# Fitting an antibody to a Pseudomonadaceae ferredoxin

A lone tyrosine, flanked by glycines, sits in a loop of the target, a ferredoxin from Pseudomonadaceae. The site around it combines leucines with charged and polar side chains.

Target sequence: MATERVEVILDTQKCQGYGLCLGADDVFELDAAANIAHLKQRFVDIARKGEFEQLVRDCPAAAISLRVVQE

Starting antibody Fv: VH: QVQLQESGPGLVKPSETLSLTCTVSGFSVSKGVWHWVRQAPGKGLEWLGVILISGIAFYNTPFTSRLTISVDTSKNQFSLKLSSVTAADTAVYYCARFRAAALLHWGQGTLVTVSS VL: EIVLTQSPDFQSVTPKEKVTITCRASQSVYSLLHWYQQKPDQSPKLLIKHASTLESGIPSRFSGSGSGTDFTLTINSLEAEDAATYYCQQSNTRPLTFGQGTKLEIK

Predicted complex (target, then binder):
């Protein structure tokens, strides 16, 4: 029984704190003092893959990547 | 509950600057992605732009020279200024919160009329 | 800029009938296509997000389908309160764009 999920990978060394990802505020939060985004959760339902693929394409610093995983 | 409310003058003279504020309640403006949309009377919806908490904004192409969107975290507000207005800028102006790739929460809208 | 073209522009419909509205994008928006309902003198209200996900509190008679460039909003059994203008909207690419709208009236 394989349940597919999407792992969200945030490279904090590339992060510029733009705030685009706050559209997914259940997954991302912004540390205003450090101007760096943090993950609130690492995995999301496969049904949201398209939402996060858009975030990957839209990120100016290329700080977000995704991996489909089996659990 | 997240609530958005537009405020500002309903009448603006041609060539002057249209200025609106969206007040956010029940949610911190610093944690969201905030948009402005307008609708001319009897017409469709037109996206104006988005403001990010970083202060970076993106504007629809026709407005890049006239439009400024900004955020004021101390008042939990974000704002729109549109300079050099004409009658073509008469519209209902909406503020909205972008979440999960959609415009989820909308203000009630405020009509701004550009007239002499 | 991605142009969204809705069809029809206007439709007069009988209660309890099935209504279908289409939205065609000028290039792929993947599944990042959303549907809004707007009643006279009201703000738009999100009905369907991500092509097919029903927003919380929206009646199950509304459904959406499609991906890429061709999308459909369906009202399975029209109610009188569904008389409104419906807009599709894409969020794949800035600027965000809306379809021109489809106005539904009750016969």

Every structure and binding outcome here is a computer model's prediction, and none has been measured. Antibody residues carry H: for the heavy chain or L: for the light, numbered sequentially along each; target residues have no prefix. Each variant is compared with the parent sequence, the best design so far, and its swaps are kept only if it improves on that parent.

At the start, CDR-H1 and CDR-H2 cover Tyr18, Gly19, Leu20 and Leu22, while CDR-H3 meets Gly23 and Asp25. The light chain faces the helix bearing Glu51, Gln54, Arg57 and Asp58.

## CDR-H2 and the Tyr18 loop

What does H:I56K/L:L33F/L:P95Q do?

It brings a large predicted loss, and the model finds no reliable pose. In the parent, H:Ile56 lies against Tyr18, where a charged lysine may be a poorer partner. The light-chain positions have no steady target contact but could shape CDR-L1 and CDR-L3, so the cause stays open.

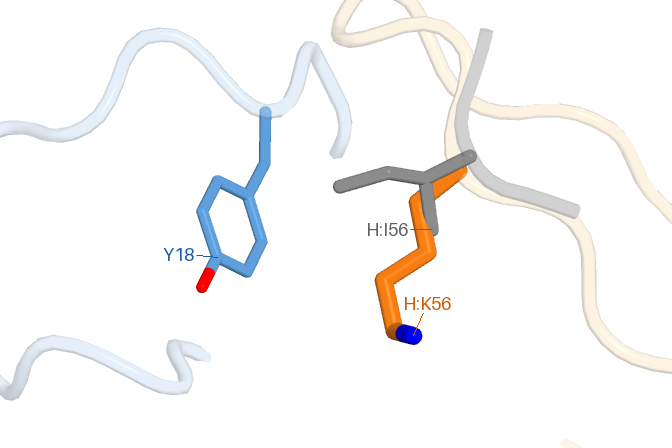
H:I56K beside Tyr18, laid onto the parent's pose, with the old side chain gray, the new one orange and the target blue. Throughout, dashed lines are the polar contacts of just the one model drawn; the text follows the consensus of the predictions, so the two can differ.

How does H:L52V/H:I53V/H:A100T compare?

This variant is more likely to bind, by the model, and becomes the parent sequence. H:Val52 gives up Tyr18 but keeps Gly19 and Leu20, while H:Val53 remains peripheral. In CDR-H3, H:Thr100 preserves the backbone hydrogen bond with Gly23 and adds packing against Glu51.

H:Val33 and H:Phe58 now reach Leu20, and H:Phe98 meets Gln54, although L:Asn92 loses its backbone bond to Gln54. Better enclosure of Leu20 may help, but no swap can be credited alone.

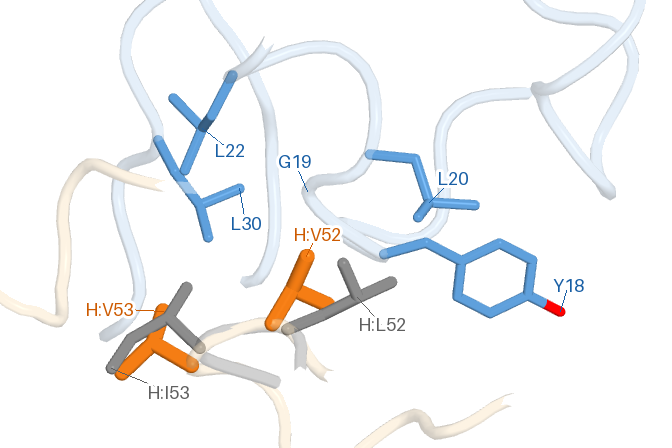
H:L52V/H:I53V with Tyr18, Gly19, Leu20, Leu22 and Leu30.

What follows from H:S54G in CDR-H2?

The result is a predicted loss. H:Ser54 rests against Tyr18 and hydrogen-bonds to its backbone, whereas glycine only grazes Gly17. Removing the side chain probably costs a small anchor and may loosen the loop.

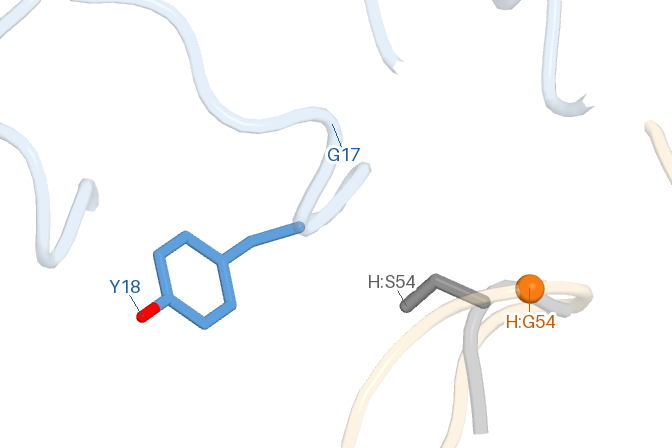
H:S54G near Gly17 and Tyr18.

## CDR-H3 and Asp25

Where does H:V52L/H:R99G/H:T100A leave the design?

It is far less likely to bind, by the model, with no dependable pose. H:Leu52 and H:Ala100 restore starting residues, while H:R99G removes a side chain that forms a salt bridge with Asp25. Since the starting design accommodates both restored residues, the missing arginine is the natural suspect, though it is not tested alone.

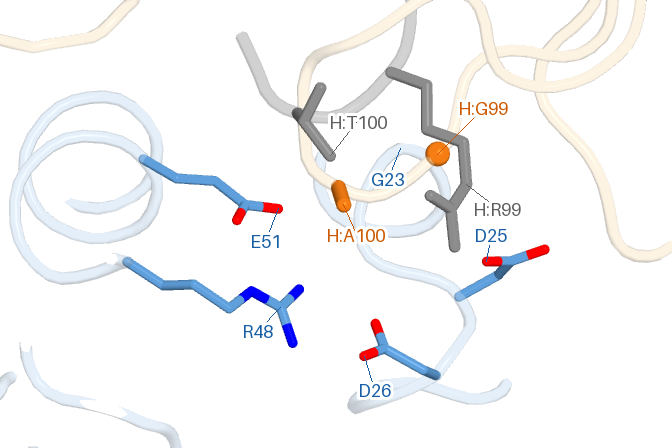
H:R99G/H:T100A with Gly23, Asp25, Asp26, Arg48 and Glu51.

What is the effect of H:R97Y?

Binding becomes less likely in the model. The salt bridge from H:Arg97 to Asp25 gives way to a tyrosine hydrogen bond, and neighboring H:Phe98 leaves Gln54. The carboxylate appears to prefer a positive partner to a neutral donor.

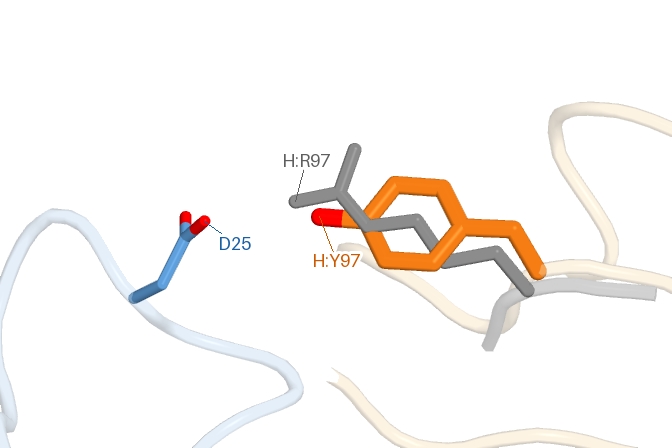
H:R97Y beside Asp25.

How does H:F58N/H:R97H/H:F98T fare?

The predicted loss is large, and the pose becomes uncertain. The swaps remove the rings of H:Phe58, at Leu20, and H:Phe98, at Gln54, and offer Asp25 a shorter, mostly neutral histidine. Lost packing and lost charge could both contribute.

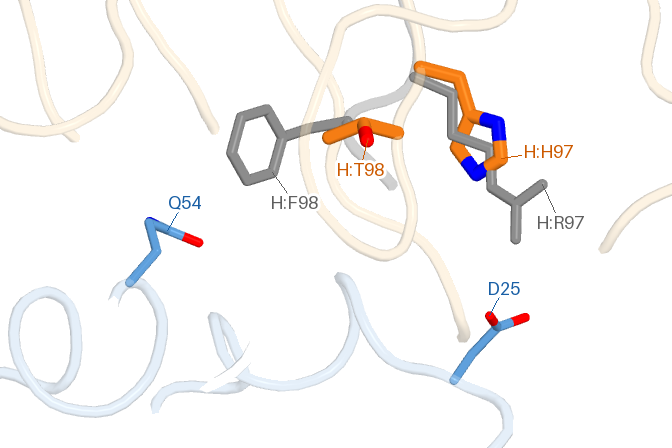
H:R97H/H:F98T with Asp25 and Gln54, laid onto the parent's pose.

## The light chain and the Gln54 helix

What comes of H:G32V/H:V33L/L:L32Y, in CDR-H1 and CDR-L1?

The model rates it much less likely to bind and cannot settle its placement. In the parent, H:Gly32 skims Leu22, H:Val33 contacts Leu20 and Leu22, and L:Leu32 lies against Gln54. Every swap adds bulk, so crowding is plausible on either chain.

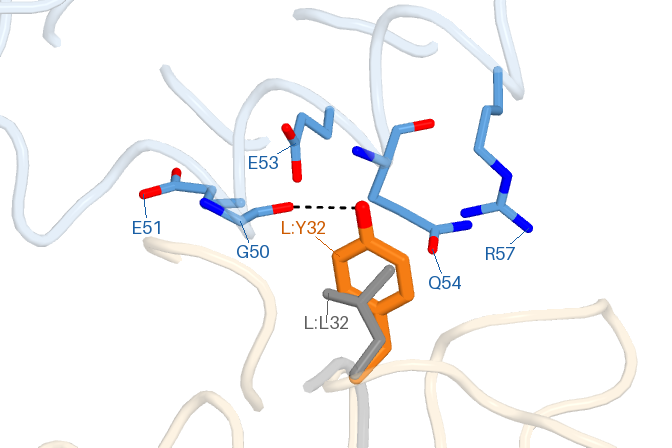
L:L32Y among Gly50, Glu51, Glu53, Gln54 and Arg57.

What happens with L:L32N/L:S91Y/L:L96P?

A predicted gain makes this the new parent sequence. In CDR-L3, L:Ser91 hardly reaches Gln54, but L:Tyr91 bonds to it through its own backbone, and also packs against and hydrogen-bonds to Asp58. L:Asn32 keeps the contact with Gln54, and L:Pro96, like the leucine before it, has no steady partner.

H:Val50 gains Leu20, H:Phe58 gains Tyr18, and H:Phe98 trades Gln54 for Gly23, while H:Ser54 loses its bond to Tyr18. The tyrosine's reach may explain the gain, but the swaps arrive together.

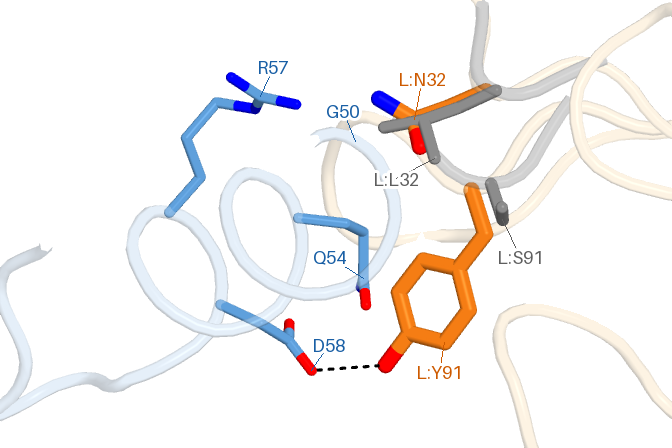
L:L32N/L:S91Y with Gly50, Gln54, Arg57 and Asp58.

What does L:Y91Q do on its own?

It causes a large predicted loss. Glutamine rests against Gln54 but gives up the backbone bond there, along with the packing and hydrogen bond at Asp58. A new backbone bond from H:Ala101 to Gln54 does not compensate. Polarity alone seems insufficient: tyrosine offers both a broad ring and a hydroxyl that reaches the carboxylate.

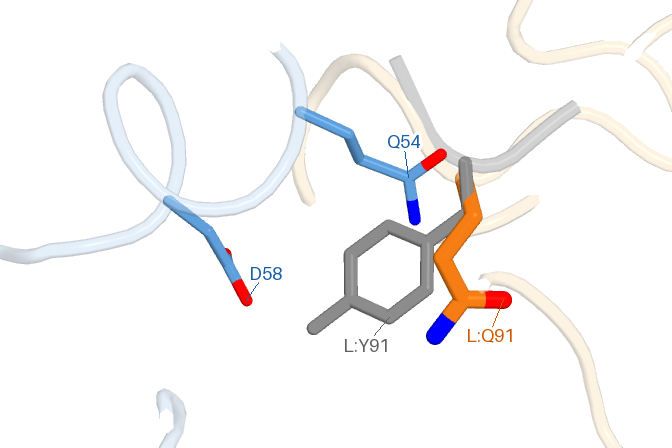
L:Y91Q beside Gln54 and Asp58.

How does the model judge H:S30F/L:N32S/L:R94Y?

It finds binding far less likely. In CDR-L3, L:Arg94 forms a salt bridge with Asp58 and bonds to its backbone; tyrosine merely packs against Leu20 and Asp58. L:Tyr91 also loses its hydrogen bonds to Gln54 and Asp58.

Among the new contacts, L:Ser32 bonds to Gln54 and Arg57, and H:Phe30 reaches Ala32 where serine only brushed Leu22. The disrupted polar network around Asp58 may outweigh these additions.

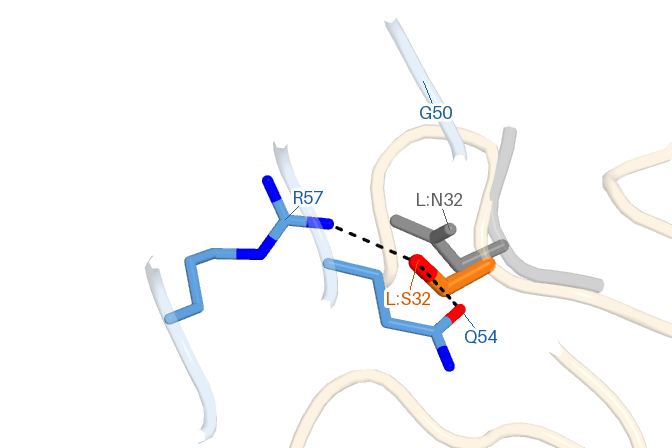
L:N32S with Gly50, Gln54 and Arg57.

What results from H:I56L/H:F98V/L:N92D?

Together these swaps give a large predicted loss. L:Asn92 packs against and hydrogen-bonds to Arg57, while aspartate makes a salt bridge and a backbone bond there. H:Leu56 adds Leu20 to its Tyr18 contact, and H:Ser54 regains its bond to Tyr18.

However, H:Val98 scarcely reaches Gly23, H:Val50 leaves Leu20, H:Phe58 leaves Tyr18, and L:His50 loses its bond to the Glu51 backbone. An attractive charge pair apparently cannot offset a poorer fit elsewhere.

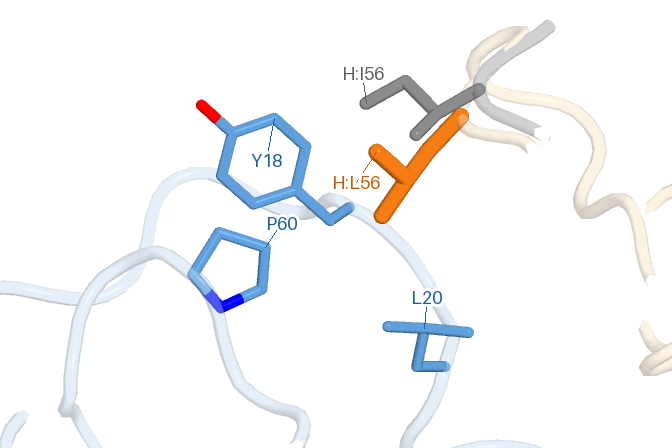
H:I56L with Tyr18, Leu20 and Pro60, the parent laid onto the variant's pose.

How does L:R94K compare with its parent?

It is less likely to bind, by the model. Lysine retains both the salt bridge to Asp58 and the bond to its backbone, and only the packing of L:Asn92 against Arg57 disappears. The contacts explain little here, though arginine's flat guanidinium group may offer better geometry.

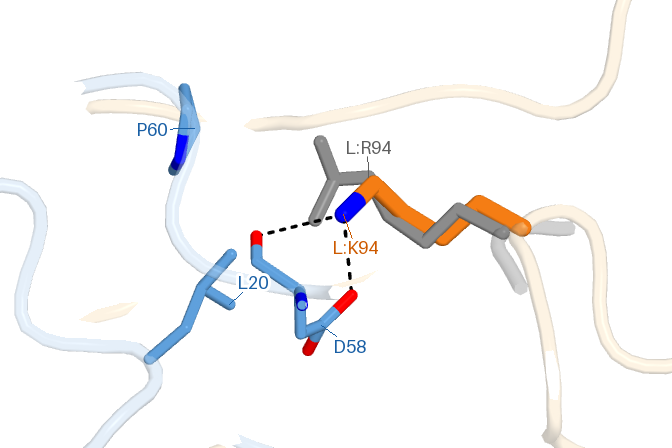
L:R94K near Leu20, Asp58 and Pro60.

What does L:N92Y do in the same loop?

It yields a predicted gain and is carried forward. L:Tyr92 still packs against Arg57, but now hydrogen-bonds to it through its own backbone. H:Ser54 recovers its bond to Tyr18, while Gln54 loses its packing with L:Asn32 and its bond to the L:Tyr91 backbone. An aromatic ring plausibly gives arginine a better surface to lie against.

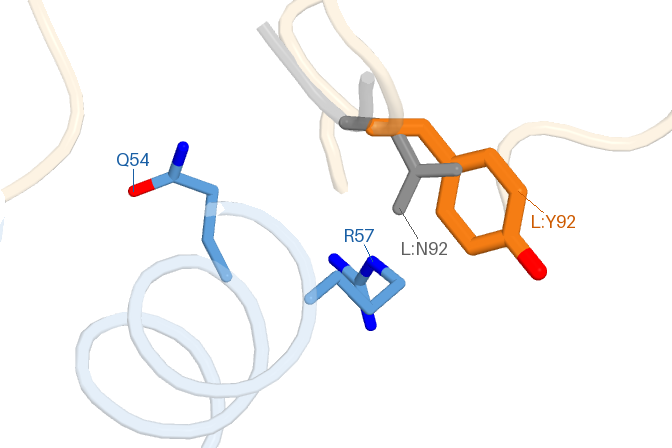
L:N92Y beside Gln54 and Arg57.

## The heavy-chain loops around Leu20 and Gly23

What is the outcome of H:S54T/H:F58H/H:R99G?

A large loss is predicted, with no trustworthy pose. Threonine adds a branch where H:Ser54 bonds to Tyr18, and histidine brings polarity where H:Phe58 touches Tyr18, Leu20 and Pro60. Glycine again removes a salt-bridge partner of Asp25. H:R99G has now accompanied two large losses, which is suggestive without isolating it.

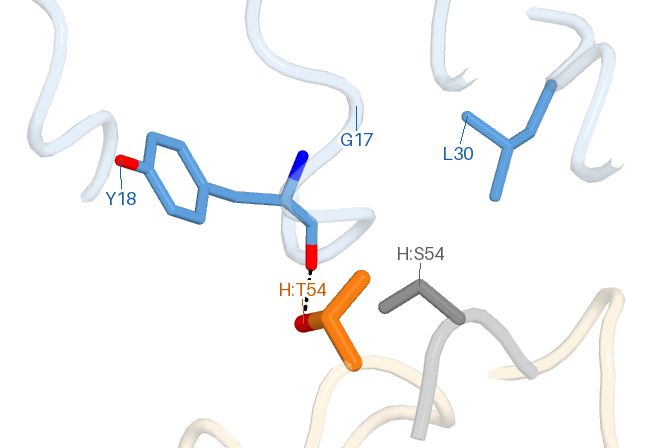
H:S54T with Gly17, Tyr18 and Leu30.

How does H:V33F fare in CDR-H1?

The variant is much less likely to bind, by the model, and has no convincing placement. H:Val33 already sits against Leu20 and Leu22, so a phenyl ring probably needs more room than the site provides.

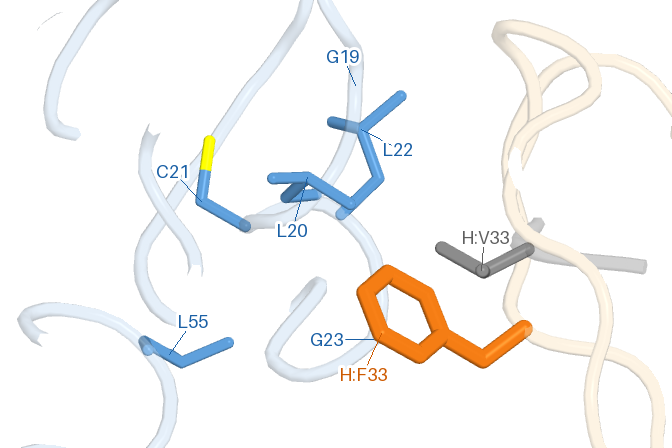
H:V33F among Gly19, Leu20, Cys21, Leu22, Gly23 and Leu55.

What happens with H:A101R in CDR-H3?

The predicted chance of binding falls sharply, and no clear pose emerges. H:Ala101 rests against Glu51, which might seem to invite a positive charge. The likelier reading is that this space accepts a methyl group but cannot hold a long arginine.

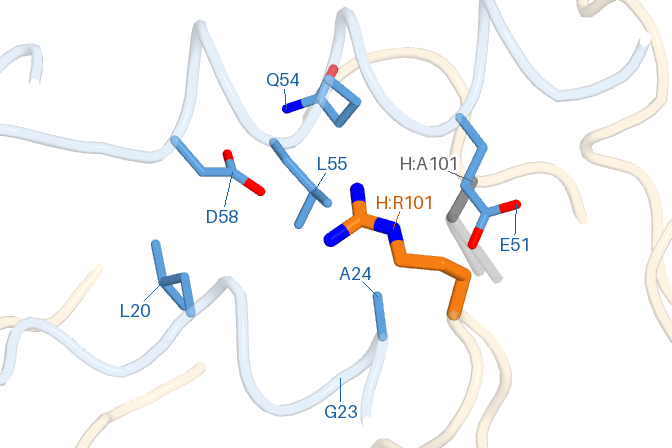
H:A101R with nearby residues including Gly23, Glu51, Gln54 and Leu55.

What follows from H:F58L in CDR-H2?

This swap gives a large predicted loss. Phenylalanine spans Tyr18, Leu20 and Pro60, whereas leucine makes only glancing contact with Leu20. The ring's breadth seems to matter beyond its hydrophobicity, consistent with the earlier variants carrying asparagine or histidine here.

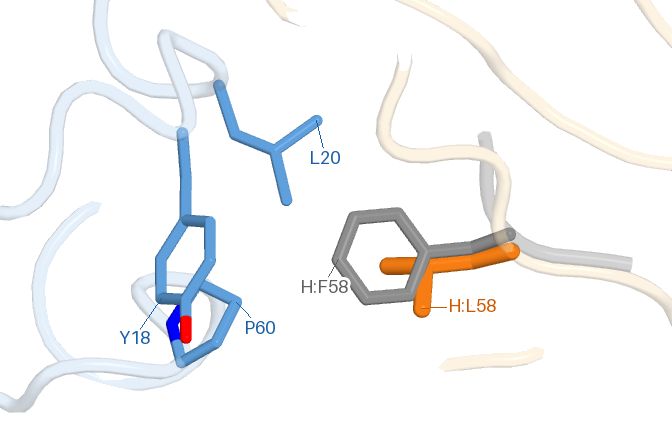
H:F58L beside Tyr18, Leu20 and Pro60.

What is the effect of H:V33A?

Binding is far less likely, by the model. Alanine loses valine's packing against Leu20 and Leu22, only brushing Leu22 and Gly23. H:Ser54 shifts its bond from the backbone of Tyr18 to that of Gly17, and H:Phe27 meets Asp25. Taken with the phenylalanine result, this suggests a narrow size window around valine.

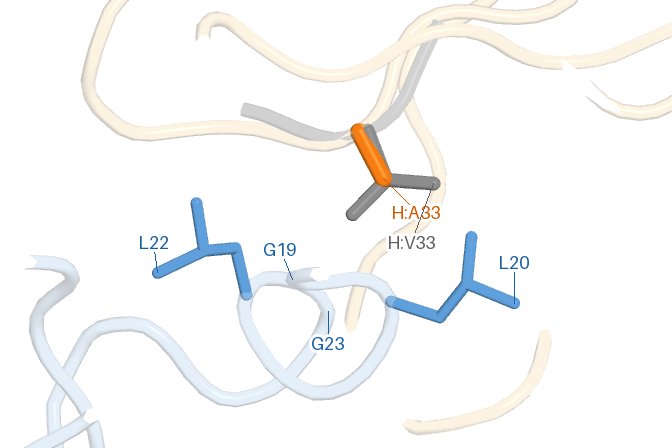
H:V33A with Gly19, Leu20, Leu22 and Gly23.

## The interface as a whole

The best design combines H:L52V/H:I53V/H:A100T with L:L32N/L:S91Y/L:N92Y/L:L96P. By the model, it is far more likely to bind than the starting antibody, and its interface is predicted with confidence.

Final sequence: VH: QVQLQESGPGLVKPSETLSLTCTVSGFSVSKGVWHWVRQAPGKGLEWLGVIVVSGIAFYNTPFTSRLTISVDTSKNQFSLKLSSVTAADTAVYYCARFRTAALLHWGQGTLVTVSS VL: EIVLTQSPDFQSVTPKEKVTITCRASQSVYSNLHWYQQKPDQSPKLLIKHASTLESGIPSRFSGSGSGTDFTLTINSLEAEDAATYYCQQYYTRPPTFGQGTKLEIK

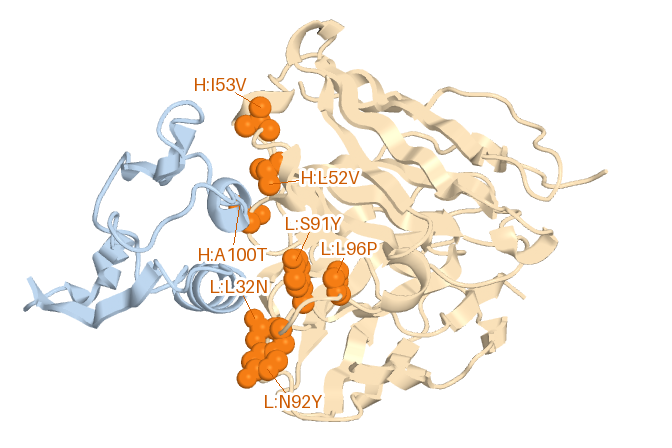
The final complex, with the target pale blue, the antibody pale orange and side chains that differ from the start as orange spheres.

Around Tyr18 and Leu20, the predictions favor a closely fitted nonpolar surface: compact H:Val33, H:Val50 and H:Val52 beside H:Ile56 and the broad ring of H:Phe58. Small, polar H:Ser54 supplies a hydrogen bond to the Tyr18 backbone. At Asp25 they favor positive charge from H:Arg97 and, less certainly, H:Arg99, with small H:Thr100 and H:Ala101 against Glu51.

Along the helix, they favor aromatic L:Tyr91 at Gln54 and Asp58, L:Tyr92 at Arg57, and L:Arg94 rather than lysine at Asp58. They argue against resizing H:Val33, putting arginine in place of H:Ala101, stripping the side chain from H:Ser54, removing the rings of H:Phe58 or L:Tyr91, and neutralizing the arginines that face the target's aspartates.